# A Nanobody Against a RING-Type E3 Ubiquitin Transferase, Round by Round

The target is a RING-type E3 ubiquitin transferase from Passeriformes, the perching birds; the sequence may be one domain of it.

Target sequence: MPGRSLTTNSNCPICQDTCEDVASTLPCHHQFCLGCILRWTERNPVCPLCRRTIVTVQFSDHGEDDYLEASITVPEELLDTDCPLSPSISD

Starting nanobody, numbered sequentially along the chain shown: QVQLVESGGGLVQAGGSLRLSCAASGITVSEFLMAWYRQDPGKQRALVARIRSDGSTKYDDSVKGRFTISRDNAKNTVHLQMNSLKPEDTAVYYCNAVDLYEGELYWGQGTQVTVSS

A model of the two together, with the target as the first chain:
């Protein structure tokens, strides 16, 4: 039983409840409810358990054997794109 | 800075009771999702009980009817009343708070509960 069976056996560290849809974080491979980790990363894209930056969230859609991925927008501490995270922090 | 400090653990005979306390500072326990977890040697921490800001509770099946989570808002403290203790309840117990606003999990240092037969 892919995906769906696993969600009934895990308590999510964010909501402290069992998950309807389980998601895994990359690169650290920790598990959370899909909705919980997506909302969490909007606030702080760092794994709640190990504090590594989350790059990708993997999950199964209901009724599918394959997984899907969501890329997480990570604030660049560097900003290789002329982002305004340079030394000028005045606002 | 958030700090969670557990107390109340110890050695107790099977069938006995303990009351764990988690004193919080830096957060208001009535506004956060608060929980107790346990950790067995060689295993990851597992949820034992949690209480939401609206007061609703949830328990692991193995402790239902024996453990009660509660909070004392005036003292900013969360408790775990542990009755009818069994040797299988032996573990380190951790208080936990979830801060959805900042995206942080907070943990206490843990308190040892040992139940002898």
């Amino acid at each position: 039983m892919p995906g769906r069976s696993l969600t009934t056996n895990s308590n999510c560290p964010i909501c402290q409840d069992t998950c309807e849809d389980v998601a895994s974080t990359l690169p650290c491979h920790h598990q959370f409810c899909l909705g919980c980790i997506l909302r969490w990363t909007e606030r702080n894209p760092v794994c709640p358990l190990c504090r590594r930056t989350i790059v990708t969230v993997q999950f199964s859609d209901h009724g599918e054997d394959d997984y899907l991925e969501a890329s997480i927008t990570v604030p660049e501490e560097l900003l290789d794109t002329d982002c305004p995270l340079s030394p000028s922090i005045s606002d | 800075q958030v700090q969670l400090v557990e107390s109340g653990g110890g050695l107790v005979q099977a069938g006995g009771s303990l009351r764990l306390s988690c004193a919080a500072s830096g957060i208001t326990v009535s506004e956060f999702l608060m929980a107790w977890y346990r950790q067995d040697p060689g295993k990851q921490r597992a949820l034992v009980a949690r209480i939401r800001s609206d007061g609703s509770t949830k328990y692991d099946d193995s402790v239902k009817g024996r453990f009660t989570i509660s909070r004392d808002n005036a003292k900013n403290t969360v408790h775990l009343q542990m009755n009818s203790l069994k040797p299988e309840d032996t573990a380190v117990y951790y208080c936990n708070a979830v801060d959805l606003y900042e995206g942080e999990l907070y943990w206490g240092q843990g308190t040892q509960v040992t139940v002898s037969s």

Every structure and every outcome below is a model's prediction, not a measurement, so experiments could show different effects on binding.

## 1. F32Y, G103A and L105M

The first round makes three replacements: F32Y in CDR1, and G103A and L105M in CDR3. Together they are predicted to boost binding, and all three are carried into the working design.

Position 32 has no lasting contact with the target before or after. Gly103 already forms a backbone hydrogen bond to the target's Asn44; Ala103 keeps it and adds contact with the target's Trp40. Leu105 rests against Trp40 and Pro48, whereas Met105 meets Pro13 and Pro48. Nearby, Val98 moves from Ile14 to Trp40, and Leu100 moves the other way. The small methyl group of alanine probably helps by giving Trp40 something to touch, but the three effects cannot be separated.

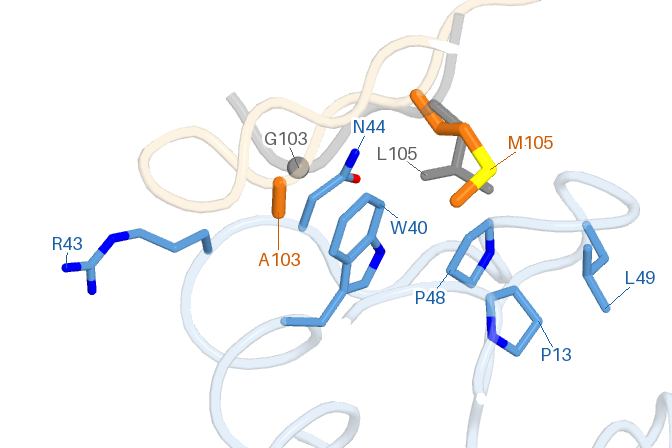
Close-up of G103A and L105M, with the old side chains gray, the new ones orange, and target residues including Pro13, Trp40, Asn44 and Pro48 blue. Throughout, dashed lines are the polar contacts of just the one model drawn; some don't hold up in repeat predictions, and the text doesn't count them.

## 2. L100E

A single replacement, L100E, falls in the middle of CDR3. The variant ranks better than the working design and takes its place.

Leu100 touches only Ile14, in a loop of the target. Glu100 keeps that contact and adds the neighboring Cys15. Two other binder residues shift as well: Arg52 in CDR2 gains a side-chain hydrogen bond to the backbone of Cys15, and Val98 returns from Trp40 to Ile14. Because this is the only edit, the gain belongs to it. A likely reason is that a long, charged side chain suits this spot beside the loop better than a purely greasy one.

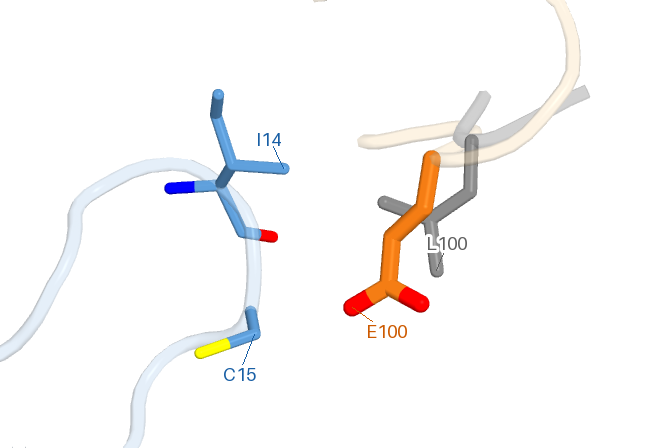
Close-up of L100E beside the target's Ile14 and Cys15.

## 3. L33M, Y101F, E102D and E104W

Four replacements arrive together: L33M in CDR1, and Y101F, E102D and E104W in CDR3. The calculation strongly disfavors the set, and the working design stays as it was.

Met33 holds the same neighbors as Leu33, Cys15 and Gln16, and Phe101, like Tyr101, only grazes Arg43. The larger changes lie elsewhere. Glu102 forms a salt bridge with the target's Arg43, while Asp102 merely comes near Asn44. Trp104 settles on Arg51, where Glu104 had only brushed Trp40. Glu100 loses both Ile14 and Cys15. Aspartate's shorter side chain may be unable to keep the Arg43 salt bridge, though no single edit can be blamed.

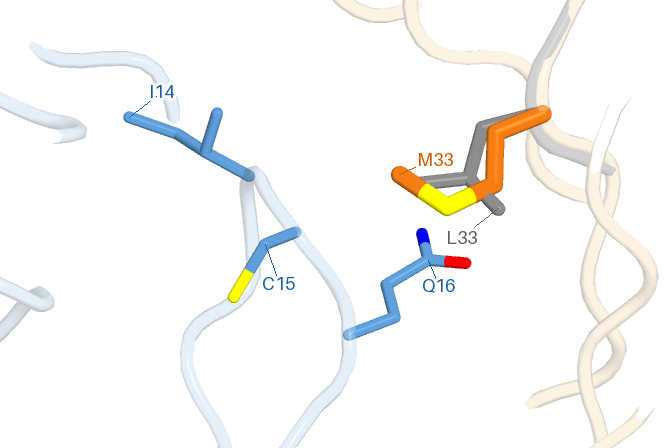
Close-up of L33M, with the old binder laid onto the new pose, near the target's Ile14, Cys15 and Gln16.

## 4. L33I, R50Q and K58P

This round changes L33I in CDR1 together with R50Q and K58P in CDR2. Predicted affinity decreases sharply, so none of the three is kept.

In the working design, Arg50 touches Gln16 and forms a salt bridge with the target's Asp17. Lys58 forms another with Asp17, plus a hydrogen bond to Asn11. Leu33 rests on Cys15 and Gln16. For the variant, the model finds no placement reliable enough to read contacts from. Two positive charges facing an acidic residue are gone, which probably weakens the attraction, although L33I may contribute too.

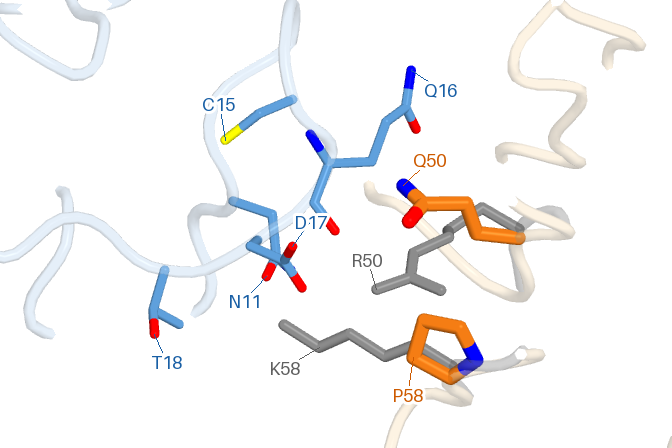
Close-up of R50Q and K58P, with the variant laid onto the earlier design's pose, near the target's Asn11, Gln16 and Asp17.

## 5. E104N

Here one residue near the end of CDR3 changes: E104N. The variant ranks worse, and Glu104 remains in the working design.

Glu104 makes only slight contact with the target's Trp40, and so does Asn104. No other contact is recorded as changing, so the contacts do not explain the drop. The replacement does remove a negative charge, but nothing in the modelled interface shows why that should matter.

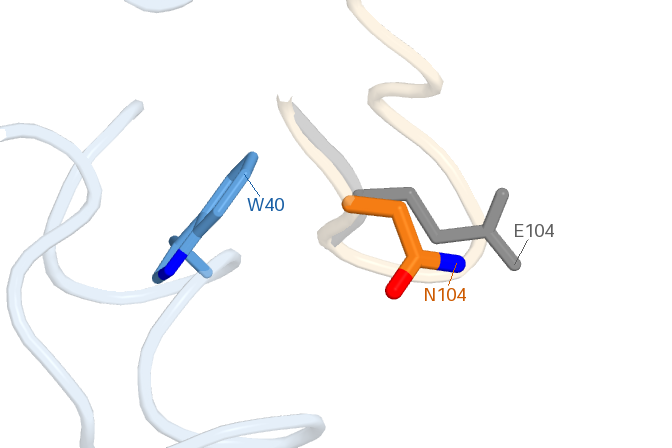
Close-up of E104N near the target's Trp40.

## 6. V98N, E100L and A103P

Three CDR3 replacements are combined: V98N, E100L and A103P. The set is predicted to destabilize the complex badly, and the working design is unchanged.

Before the edits, Val98 sits against Ile14, Glu100 touches Ile14 and Cys15, and Ala103 contacts Trp40 while its backbone hydrogen-bonds to Asn44. Afterward the predicted position of the binder is too uncertain to say what replaces these contacts. Proline stiffens the backbone, which could disturb the bond at 103, and polar asparagine is a poor match for greasy Ile14. How the blame divides among the three remains open.

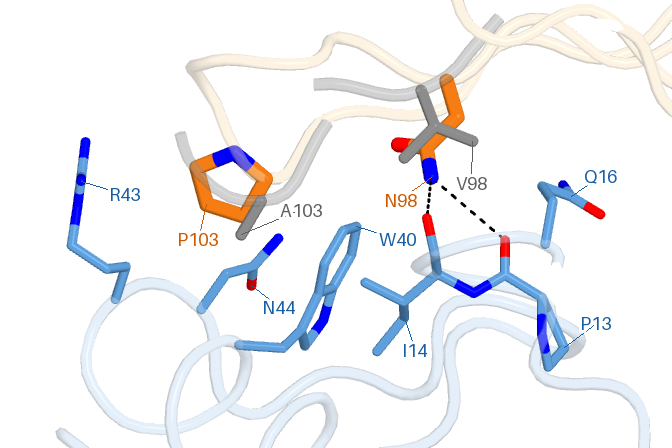
Close-up of V98N and A103P near the target's Ile14, Trp40 and Asn44.

## 7. Y32H, R52G and A103P

The next combination spans all three CDRs: Y32H, R52G and A103P. It ranks far worse than the working design, which therefore keeps Tyr32, Arg52 and Ala103.

Tyr32 has no lasting contact to lose. Arg52 has two: a side-chain hydrogen bond to the backbone of Cys15 and a salt bridge with Asp17. Ala103 contributes its touch on Trp40 and its backbone bond to Asn44. The variant's modelled pose cannot be trusted in detail. Glycine has no side chain with which to replace arginine's charge, a probable cost beside Asp17, but A103P may be just as harmful.

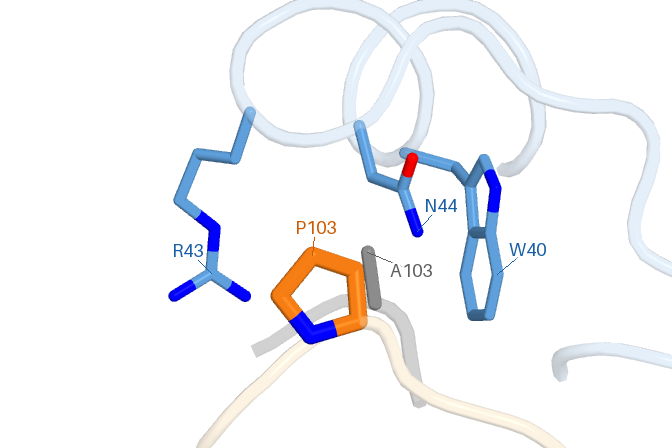
Close-up of A103P near the target's Trp40, Arg43 and Asn44.

## 8. Y101G, A103Y and E104L

Three replacements fall close together in CDR3: Y101G, A103Y and E104L. Binding is predicted to diminish greatly, and the working design carries on without them.

Tyr101 and Glu104 have only marginal contacts, with Arg43 and Trp40 respectively. Ala103 is the firmer anchor, through Trp40 and its backbone bond to Asn44. The model gives no dependable pose for the variant, so its new contacts are unknown. A bulky tyrosine in place of small alanine may be too large for this spot, but the other two edits could also play a part.

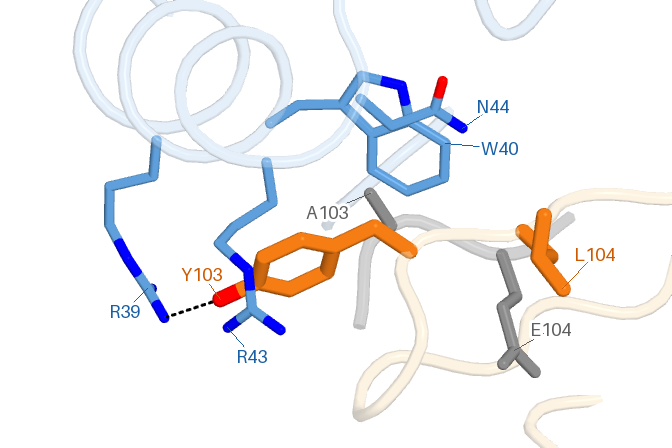
Close-up of A103Y and E104L near the target's Arg39, Trp40, Arg43 and Asn44.

## 9. V98T

At position 98 in CDR3, V98T swaps one side chain for another of similar size. The calculation disfavors the change, and Val98 stays.

Val98 rests against Ile14. Thr98 does the same and even gains a hydrogen bond to the target's Gln16. An added bond therefore does not guarantee a better predicted result. One possible reason is that threonine's polar hydroxyl fits less comfortably than valine's wholly greasy side chain next to Ile14.

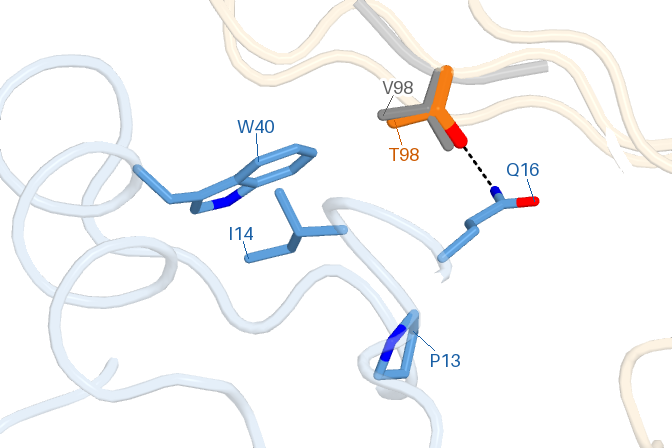
Close-up of V98T near the target's Ile14 and Gln16.

## 10. L33N, A35P, R52K and D54S

Four replacements are made at once: L33N and A35P in CDR1, R52K and D54S in CDR2. The combination is predicted to stabilize the complex, and all four enter the working design.

Leu33 touches Cys15 and Gln16; Asn33 instead hydrogen-bonds to Gln16. Ala35 makes only light contact with Gln16, and Pro35 sits against it more firmly. Lys52 retains both of Arg52's interactions, the bond to the backbone of Cys15 and the salt bridge with Asp17, probably because it keeps the positive charge. Position 54 has no lasting contact either way. Elsewhere, Tyr101 gains Arg39, while Tyr37 and Asn96 lose their contacts with Gln16. The improvement belongs to the group, not to any one member.

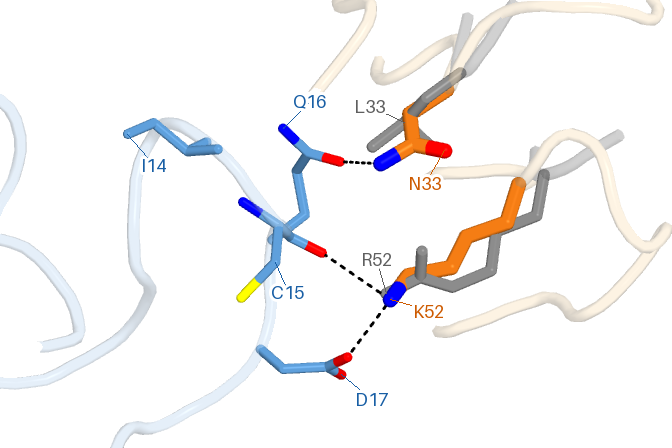
Close-up of L33N and R52K near the target's Cys15, Gln16 and Asp17.

## 11. A103V

Only position 103 changes here: A103V, a modest increase in size. Even so, predicted affinity decreases by a large margin, and Ala103 is retained.

Ala103 now touches Trp40, Arg43 and Asn44, and its backbone hydrogen-bonds to Asn44. Val103 keeps the three contacts but loses the backbone bond. Lys52 also loses its bond to the backbone of Cys15, and Tyr101 leaves Arg39; Arg50 gains a bond to the backbone of Gln16. Valine's extra bulk may be what prevents the loop from keeping its earlier position.

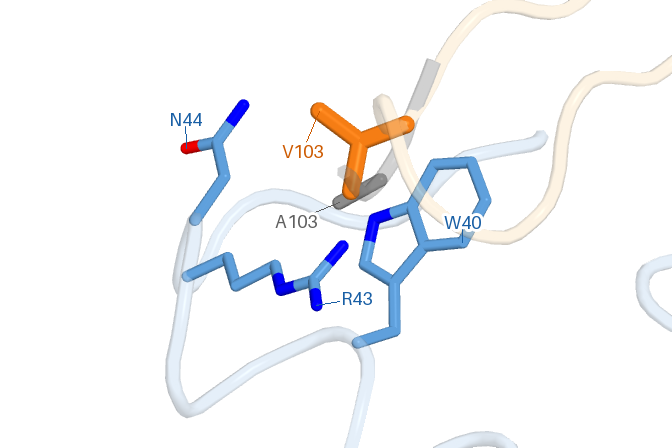
Close-up of A103V near the target's Trp40, Arg43 and Asn44.

## 12. Y101D

Y101D replaces an aromatic residue in CDR3 with a small acidic one. The two versions rank about level, so the working design keeps Tyr101.

Tyr101 lies against Arg39, on a helix of the target. Asp101 gives up that contact and only skims Arg43. Its negative charge near a positive arginine might compensate for the lost aromatic surface, which would fit the even result.

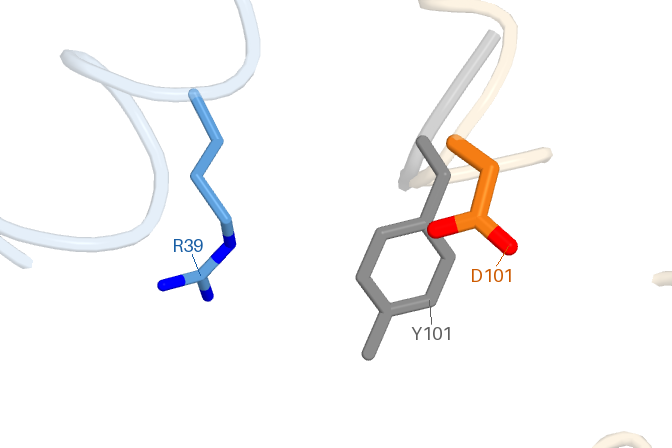
Close-up of Y101D near the target's Arg39.

## 13. E100D

E100D keeps the negative charge in the middle of CDR3 but shortens the side chain. The variant ranks worse, and Glu100 stays in place.

Glu100 rests on Ile14 and Cys15. Asp100 has only faint contact with Ile14, Arg39 and Trp40, and Lys52 loses its hydrogen bond to the backbone of Cys15. Charge alone seems insufficient here; the longer side chain probably matters for reaching the loop.

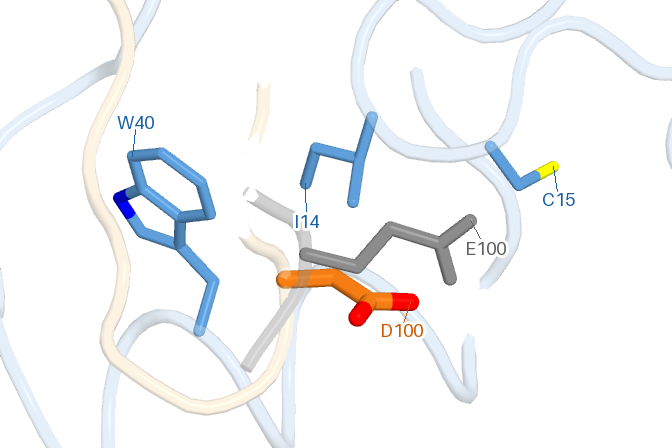
Close-up of E100D near the target's Ile14, Cys15 and Trp40.

## 14. D99Y

Next to that residue, D99Y exchanges a small acid for a large aromatic. This is predicted to diminish binding, and Asp99 remains.

Neither side chain does more than skim Trp40. The differences appear around it: Ala103 loses its contact with Arg43 and its backbone bond to Asn44, while Tyr101 gains a backbone bond to Arg43 and Arg50 gains a side-chain bond to the backbone of Gln16. Tyrosine's size may shift the loop enough to cost more than it gains.

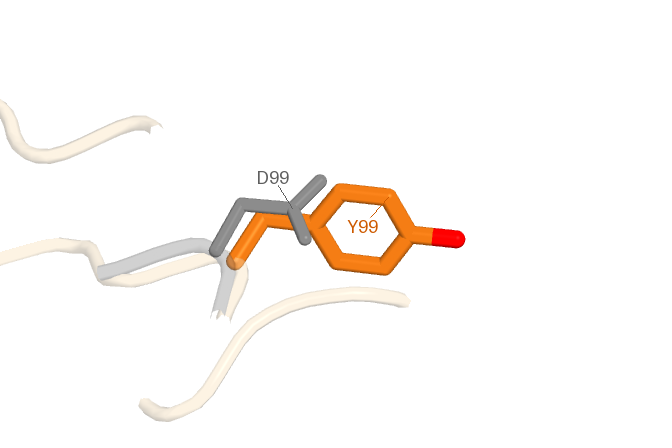
Close-up of D99Y, where no target residue is close enough to be drawn.

## 15. P35R

In CDR1, P35R puts a long, charged side chain where a compact one had been. The variant ranks far worse, and Pro35 is kept.

Pro35 sits against Gln16. With Arg35, the model no longer places the binder with any certainty, so the new contacts cannot be read. Arginine's size and charge are probably unsuited to this position.

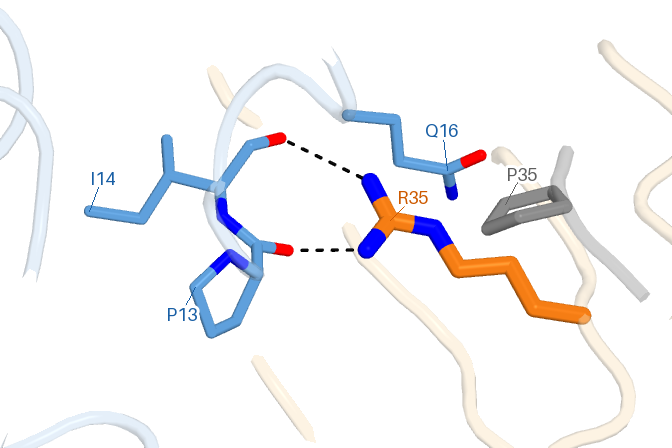
Close-up of P35R near the target's Pro13, Ile14 and Gln16.

## 16. K58T, E102R and M105A

This round pairs K58T in CDR2 with E102R and M105A in CDR3. The trio is disfavored by the calculation, and the working design does not change.

Lys58 loses its salt bridge with Asp17 and its bond to Asn11; Thr58 offers nothing lasting instead. Glu102 had a salt bridge with Arg43, and Arg102 has no stable contact. Met105 touched Pro13 and Pro48, while Ala105 meets Trp40 and Pro48. Some new bonds form, including one from Trp107 to the backbone of Pro48. Losing two opposite-charge pairings is a plausible cause, but the edits are not tested apart.

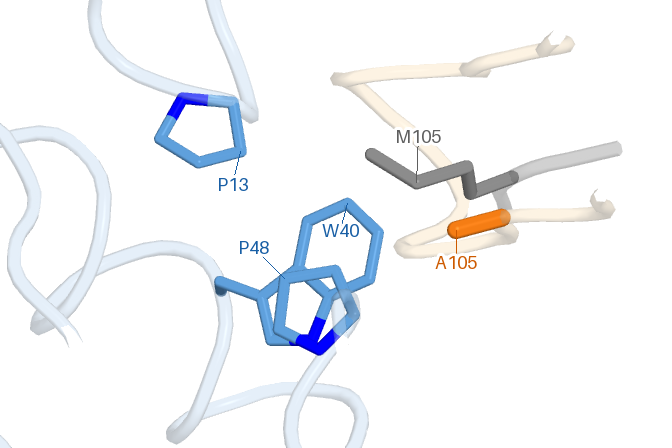
Close-up of M105A near the target's Pro13, Trp40 and Pro48.

## 17. K52R, E100L and Y101D

K52R in CDR2 joins E100L and Y101D in CDR3. Together they are predicted to weaken binding severely, and the working design stands.

Arg52 keeps the salt bridge with Asp17 but not the bond to the backbone of Cys15. Leu100 makes only faint contact with Ile14 and Arg43, where Glu100 had held Ile14 and Cys15. Asp101 forms a backbone bond to Arg43, yet Glu102 loses its salt bridge with that same arginine. Y101D was neutral alone, so the loss more likely involves E100L, K52R or the combination.

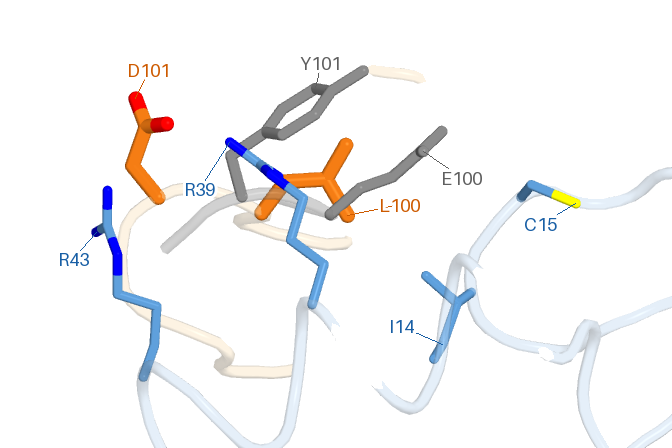
Close-up of E100L and Y101D near the target's Ile14, Cys15, Arg39 and Arg43.

## The design left standing

The best design overall is the one formed in round 10. It carries F32Y, L33N, A35P, R52K, D54S, L100E, G103A and L105M, and is predicted to bind far better than the starting nanobody.

Final sequence: QVQLVESGGGLVQAGGSLRLSCAASGITVSEYNMPWYRQDPGKQRALVARIKSSGSTKYDDSVKGRFTISRDNAKNTVHLQMNSLKPEDTAVYYCNAVDEYEAEMYWGQGTQVTVSS

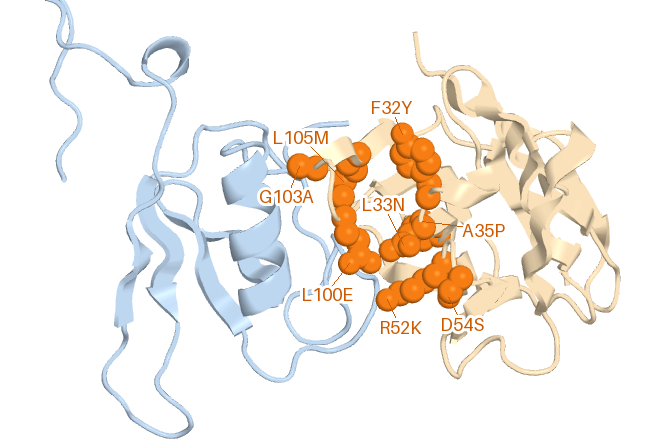
The whole final complex, with the target pale blue, the binder pale orange, and the side chains that differ from the start shown as orange spheres.

## What this target wants from a binder

The predictions favor positive charge from CDR2 facing the target's Asp17. Arg50, Lys52 and Lys58 supply it, and sets that removed any of these charges ranked worse, though never in isolation. At 52, both arginine and lysine appear in good designs.

In CDR3, position 100 favors glutamate: leucine and the shorter aspartate each ranked worse in single-edit comparisons. Position 98 favors valine against Ile14, and threonine alone was a step down. Position 103 calls for something small. Alanine arrived in a favorable set, valine alone was very costly, and proline and tyrosine appeared only in failing sets. Keeping Glu102 opposite Arg43 looks sensible, as does Met105 near Pro13 and Pro48, but neither was isolated.

Asp99 and Glu104 are best left alone, even though their own contacts are slight. Position 101 is more forgiving, since tyrosine and aspartate ranked about equally.

Near Gln16, position 35 favors compact proline and strongly disfavors arginine. Asn33 belongs to the best design, but its separate value is unknown. Leu47 also touches Asn11 and Gln16 and was never varied. Above all, the predictions advise against bulk at 103, a shortened acid at 100, and the loss of positive charge around Asp17.